The surface covered by this binder, on an ImuA family protein from Paenirhodobacter enshiensis, centred on the edge of a β-strand. To one side lay a proline-rich stretch of loops and short helices, and to the other a helix bearing alanines and acidic side chains. The binder was a 63-residue minibinder with two strands and two helices.

Target sequence: MLCARAAPWYRVGMDCPNAPLPLLSGRVHEVGGPSAVAFALIRARQAGSPLFWIRPAWLGDQPLPDGLAGIIPPSAVIGVATATETDSLAAAEEALRDGAVPVVIVDITRPLSLREGRRLQLAAGAGRSTGLCLIAQGMGSNAAETRWHCAPLFDPESGDSTLMRWEITKNKKGTLGVWHVRWNRTAHRLDVVSPVRLGPGAPAEPGEGALRP

Starting binder sequence: MLIISAYKPVKGEYERRQAEFEPKSIEEFLATIREALKEAKGFTPDNVDEFLEALKEFYERNR

Predicted structure:
Amino acid sequence: MLCARAAPWYRVGMDCPNAPLPLLSGRVHEVGGPSAVAFALIRARQAGSPLFWIRPAWLGDQPLPDGLAGIIPPSAVIGVATATETDSLAAAEEALRDGAVPVVIVDITRPLSLREGRRLQLAAGAGRSTGLCLIAQGMGSNAAETRWHCAPLFDPESGDSTLMRWEITKNKKGTLGVWHVRWNRTAHRLDVVSPVRLGPGAPAEPGEGALRP
Amino acid sequence: MLIISAYKPVKGEYERRQAEFEPKSIEEFLATIREALKEAKGFTPDNVDEFLEALKEFYERNR
């Protein structure tokens, strides 16, 4: 997997724009927007296999294998369907605390309380695992380490790839940022693309989330 | 009730495999998953059916 790797020949000043801010392990993060599932699967692929994807049964099945296969092997996903939303949160907390898998994705179908968010964070810390909550607008918790909004961008060159805007809208460490990223379904690689400029000389600035070991 | 599912490669495609469980608690059930993952030599595309069978066996043993 080559995503997130800086170009080897180049960077003076050491701020490399090649990767979106990494998701801290041992923490729970939230993501919403039309591309939230793509974000979660890409991040899960980077963290390792297998993963749990926990959701209430009434949401229906997780995405079909063809949608998954463009990002992660469908066989890497252990689906857990629960009878209630409360059971989904309990299962997510226990899976995070146990640490048997590196990533737990959970669909959040009602607003999380601060207490519920704190319990998930404590569980992720205990298991040294990473939680990814798929949220609708307004359903997140202040306990989340980061919160992202992800949406597709029009891409006239879209062939085997998907162009997306990934935005951190909350970060306990303070740094916010926006990345335009392209996911290549054939190469299974995420590339950072410069922000679209709005005219001559528009400042391109990201917070170039510095690549740090 | 919990439903556990995974995709198994079959004839160049993937088929969903599923099993239903009625655990006394989520904690006990996840311990069963942990044991099944060990017995199936980890979770891989080639061993989805073995994983689900091991999970069922551990679950029944602990009922």

All structures and outcomes here were computed, and none was confirmed by experiment. Each step tested a mutation on the incumbent, the best design up to that point.

The first step was Ile3Tyr, and the variant's predicted affinity for the target fell sharply. Ile3, in the binder's first strand, had hydrogen-bonded backbone to backbone with the target's Ala81. With tyrosine there, no reliable bound arrangement emerged. A backbone bond needs no particular side chain, so the large ring may instead have disturbed the strand that presented it. Ile3 stayed.

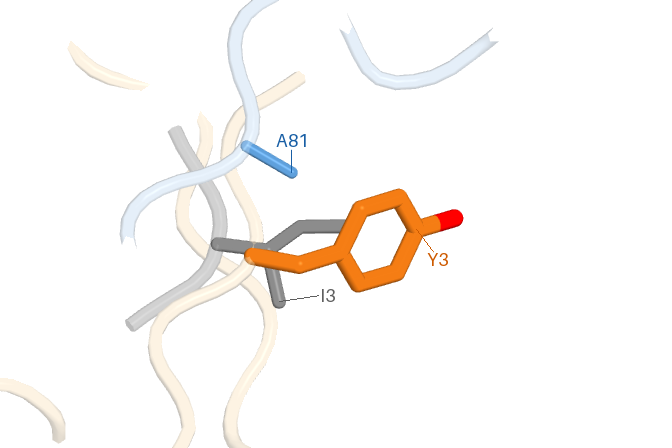
Ile3Tyr beside the target's Ala81, with the old side chain in gray, the new one in orange and the target in blue. These views use one predicted model apiece and draw its polar contacts as dashes; only those that persist from model to model count as bonds in the text.

With Ile33Lys in place, modelled binding was far weaker than the incumbent's. Ile33, on the binder's first helix, had rested against the target's Phe52, whereas the lysine variant could not be placed on the target with confidence. Putting a charge into a hydrophobic contact was the likely cost, and the mutation was dropped.

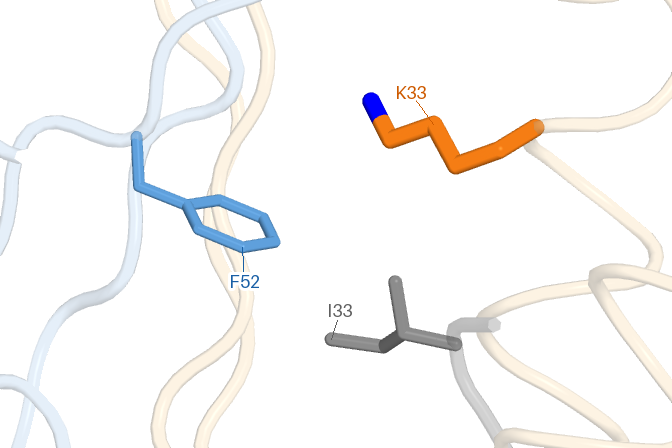
Ile33Lys, overlaid on the earlier design's pose, with the target's Phe52.

For the Tyr14Asn variant, binding was expected to be much weaker than the incumbent's. From the binder's second strand, Tyr14 had lain against the target's Pro65 and Pro74, and the variant had no dependable binding position. Aromatic rings stack well on prolines, and a short, polar asparagine probably could not supply that surface. The tyrosine was retained.

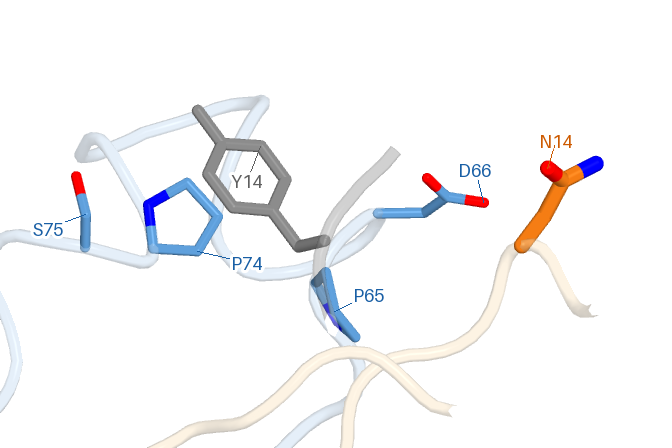
Tyr14Asn, overlaid on the earlier design's pose, with the target's Pro65, Asp66, Pro74 and Ser75.

Once Met1Leu was made, the binder was predicted to grip the target far more loosely than the incumbent did. The binder's N-terminal methionine had only grazed the target's Ala81, Thr82 and Ala83, yet the leucine variant gave no convincing complex. Such light contacts did not explain so large a loss from a conservative exchange. Met1 remained.

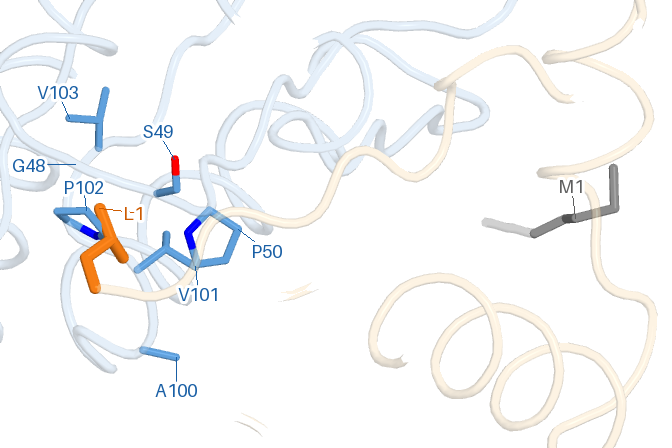
Met1Leu, overlaid on the earlier design's pose, with target residues including Pro50, Ala100 and Val101.

The Tyr7Phe variant's computed affinity was essentially maintained. Tyr7, in the binder's first strand, had packed against the target's Gln62, Pro65, Leu68 and Pro74 and hydrogen-bonded to the backbone of Pro63. Phenylalanine, lacking the hydroxyl, gave up that bond and the Gln62 contact but kept the rest. Nonpolar packing therefore seemed to matter more here than the hydrogen bond. The incumbent was unchanged.

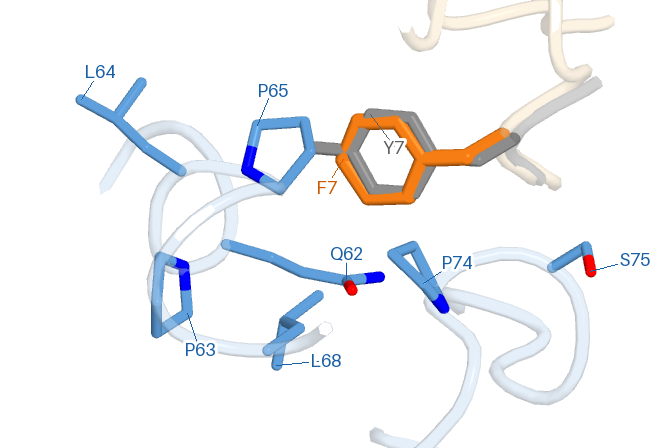
Tyr7Phe among the target's Gln62, Pro63, Pro65, Leu68 and Pro74.

With Arg16Tyr in place, predicted binding was stronger than the incumbent's. Arg16, in the binder's second strand, had brushed the target's Asp61 and Gln62, and the tyrosine merely brushed Gln62. The new contacts appeared elsewhere: the binder's Met1 formed a backbone hydrogen bond with the target's Ala83, and its Leu2 packed against the target's Val80. Tyrosine suits β-strands and may have steadied the binder's sheet, extending its pairing with the target indirectly. This variant became the incumbent.

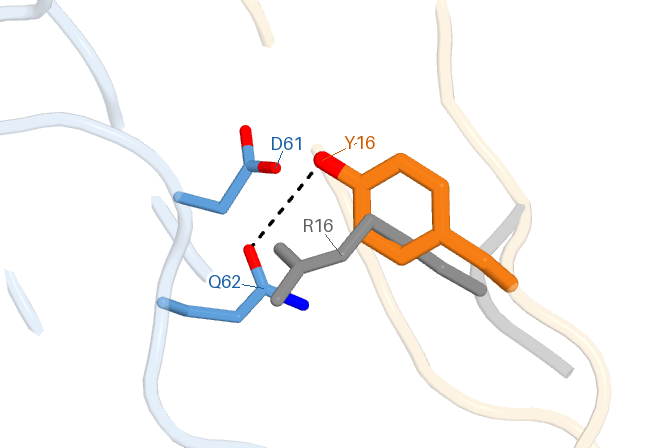
Arg16Tyr near the target's Asp61 and Gln62.

For Leu2Phe, the expectation was binding on par with the new incumbent's. Leu2, in the binder's first strand, had sat against the target's Val80 and Thr82. Phenylalanine kept both and reached Ala91 on the target's helix, while the binder's Ile26 picked up contacts with the target's Asp87 and Glu94. The site apparently had room for a ring, but the extra contact brought no clear advantage, and Leu2 was kept.

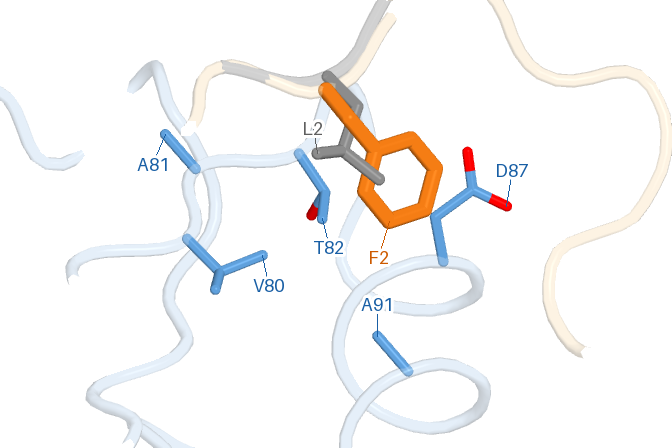
Leu2Phe with the target's Val80, Thr82, Asp87 and Ala91.

Once Tyr7Phe was made again, now alongside Tyr16, the binder was modelled as holding the target about as tightly as the incumbent did. As before, the ring stayed on the target's Pro65, Leu68 and Pro74 and lost the Gln62 contact and the bond to Pro63. The hydroxyl thus looked dispensable in both backgrounds, though removing it gained nothing and the mutation was not adopted.

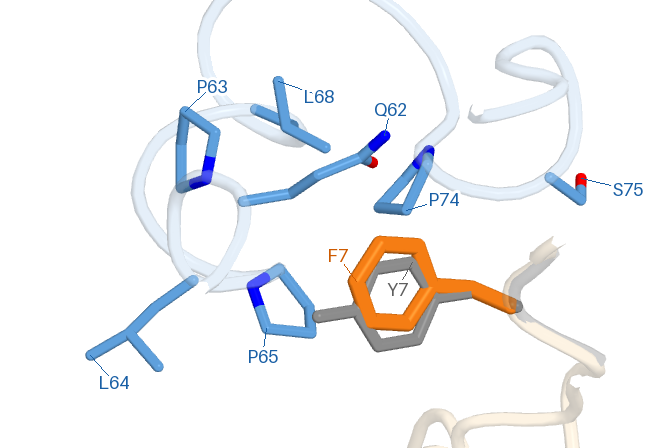
Tyr7Phe in the Tyr16 background, with the target's Gln62, Pro63, Pro65, Leu68 and Pro74.

The Leu2Trp variant's predicted affinity decreased. Tryptophan kept leucine's contact with the target's Thr82, left Val80, and spread over Ala83, Asp87 and Ala91. Meanwhile the backbone bond between the binder's Met1 and the target's Ala83 disappeared, as did the packing of the binder's Ile26 and Glu27 on the target's Ala91 and Glu94, respectively. Since phenylalanine had been tolerated, the larger indole probably exceeded the available space and displaced its neighbours. The incumbent stood.

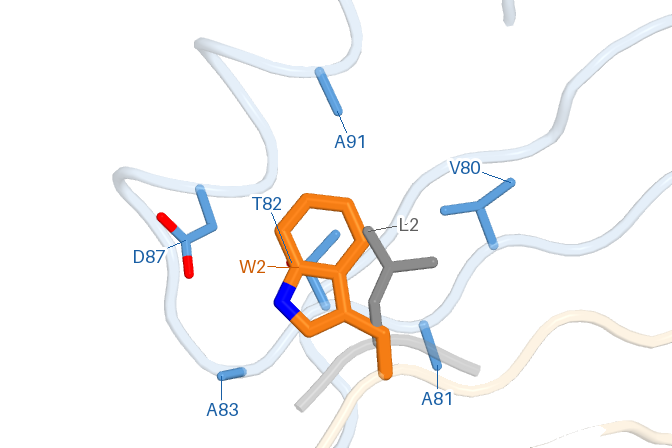
Leu2Trp with the target's Val80, Thr82, Ala83, Asp87 and Ala91.

With Leu37Glu in place, computed binding was weaker than the incumbent's. Leu37, on the binder's first helix, had lightly touched the target's Ile78 and Ala100, and glutamate made similarly faint contact with Pro50 and Ala100. These nonpolar neighbours offered nothing to compensate a carboxylate, which may explain why even a lightly engaged position was sensitive. The leucine stayed.

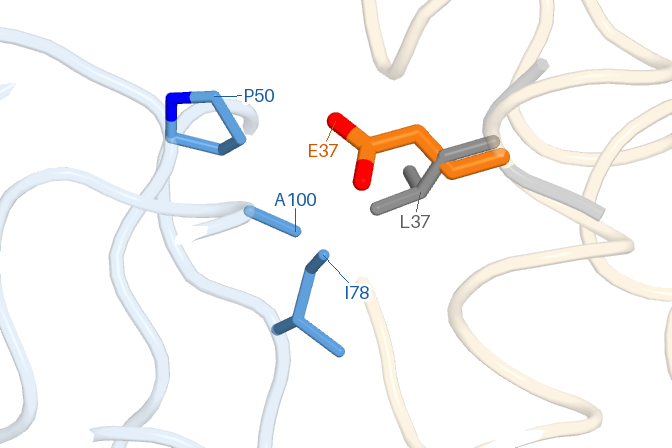
Leu37Glu near the target's Pro50, Ile78 and Ala100.

For the Phe43Leu variant, binding was expected to match the incumbent's, more or less. Both side chains, projecting from a binder loop, packed against the target's Pro50 and Ile78. Elsewhere, the binder's Ile26 gained the target's Asp87 and its Leu37 settled on Ile78, while its Leu2 lost Val80. The site seemed to need hydrophobic bulk, aromatic or otherwise. Phe43 was left in place.

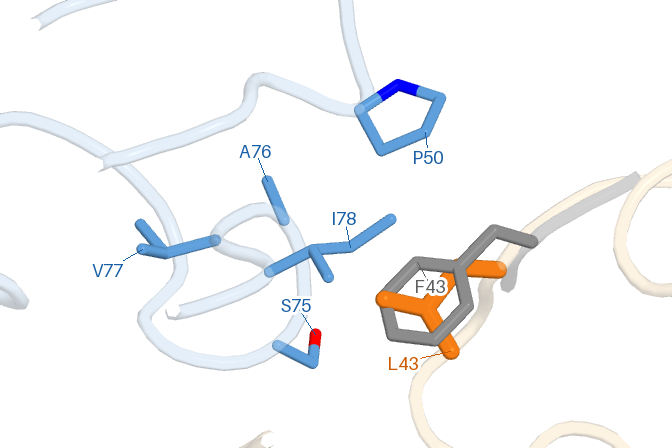
Phe43Leu with the target's Pro50, Ser75, Ala76, Val77 and Ile78.

Once Pro9Asn was made, the binder's predicted hold on the target was far looser than the incumbent's. Pro9, in the binder's first strand, had made only glancing contact with the target's Ser75, and the asparagine variant yielded no trustworthy placement. That contact hardly accounted for the result. Proline's rigid backbone may have helped position the nearby Tyr7 and Tyr14, and it was retained.

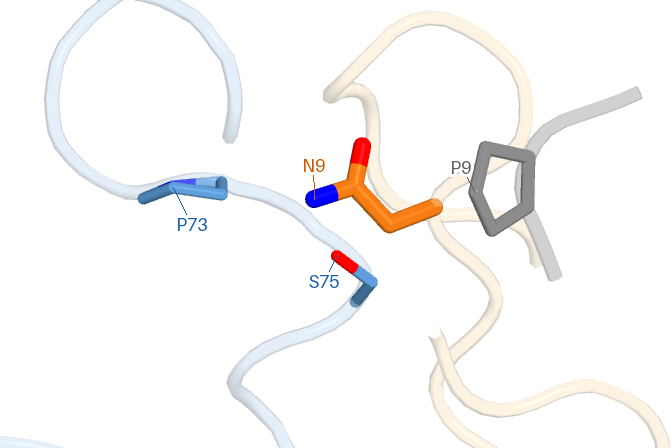
Pro9Asn, overlaid on the earlier design's pose, with the target's Pro73 and Ser75.

The Ile3Val variant's modelled affinity held roughly level. Valine preserved the backbone hydrogen bond that isoleucine had made with the target's Ala81. Both residues are compact, β-branched and at home in strands, which may be why this exchange was tolerated where tyrosine was not. The incumbent kept Ile3.

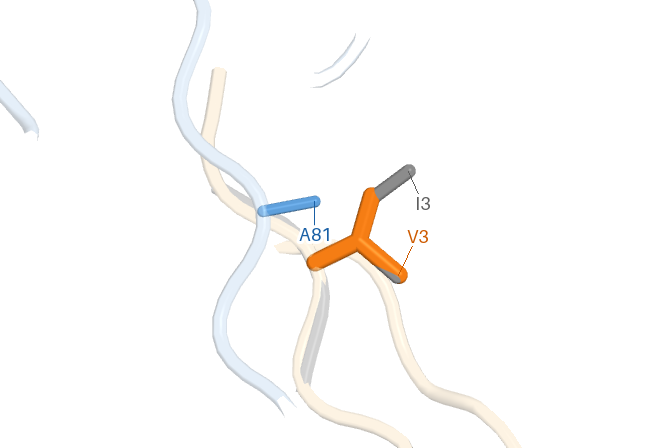
Ile3Val beside the target's Ala81.

With Tyr7Ile in place, predicted binding was about the same as the incumbent's. Isoleucine still packed on the target's Pro65 and Pro74 but gave up Gln62, Leu68 and the hydrogen bond to Pro63. The binder's Tyr16 now bonded to that same Pro63 backbone and leaned on Pro65, possibly making up the difference. A ring at position 7 thus appeared optional, at least with Tyr16 present. The mutation was not carried forward.

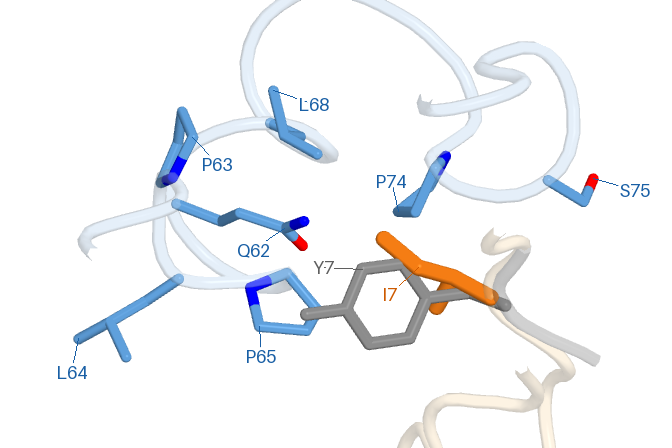
Tyr7Ile among the target's Gln62, Pro63, Pro65, Leu68 and Pro74.

For the Glu53Gln variant, binding was expected to be stronger than the incumbent's. Neither side chain, on the binder's second helix, made any lasting contact with the target. Elsewhere, the binder's Met1, Tyr14 and Phe29 gained packing on the target's Ala57, Ser75 and Thr82, respectively, while its Leu2 lost Val80 and Thr82 and its Ile4 lost Val80. Removing a negative charge might have eased repulsion from the target's acidic residues or altered how the binder's helices sat, but the contacts did not establish a cause. This variant became the incumbent.

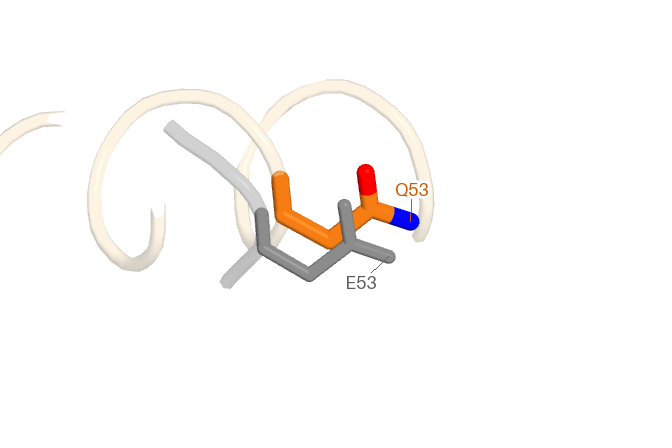
Glu53Gln on the binder, with no target residue close enough to be drawn.

The best design overall was therefore Arg16Tyr/Glu53Gln, which had a confidently modelled interface and was predicted to bind far better than the starting design.

Final binder sequence: MLIISAYKPVKGEYEYRQAEFEPKSIEEFLATIREALKEAKGFTPDNVDEFLQALKEFYERNR

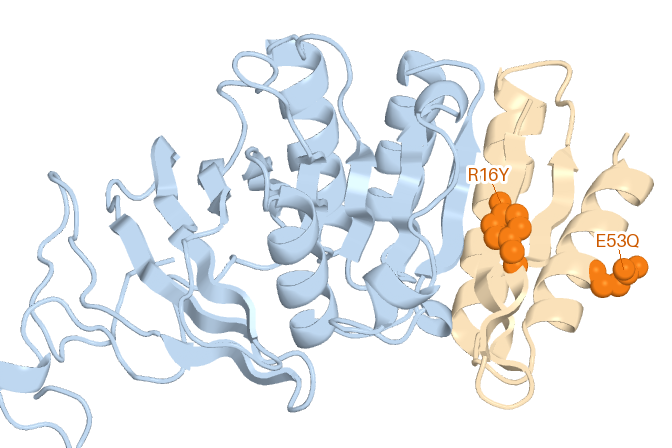
The whole final complex, with the target in pale blue, the binder in pale orange and the side chains that differ from the start as orange spheres.

Taken together, the predictions favored a binder that paired with the target's exposed strand, through backbone bonds from Met1, Ile3 and Ser5 to the target's Ala83, Ala81 and Gly79. Along that binder strand they favored methionine over leucine at position 1, leucine or phenylalanine over tryptophan at 2, and isoleucine or valine over tyrosine at 3. The target's Pro65 and Pro74 were best served by tyrosine at binder position 14 and a sizeable hydrophobic residue at 7, where tyrosine, phenylalanine and isoleucine were comparable. Its Pro50 and Ile78 accepted either phenylalanine or leucine at binder position 43.

In the final model, the binder's Phe29, Leu30, Ile33 and Leu37 covered the target's helix, and its Arg34 formed a salt bridge with the target's Glu94, having paired with Asp98 at the start. Of these, only positions 33 and 37 were varied, and both favored their hydrophobic residue over the charged one tried. The predictions also argued against asparagine in place of Pro9 or Tyr14, and for keeping Tyr16 and Gln53, whose benefits appeared to be indirect.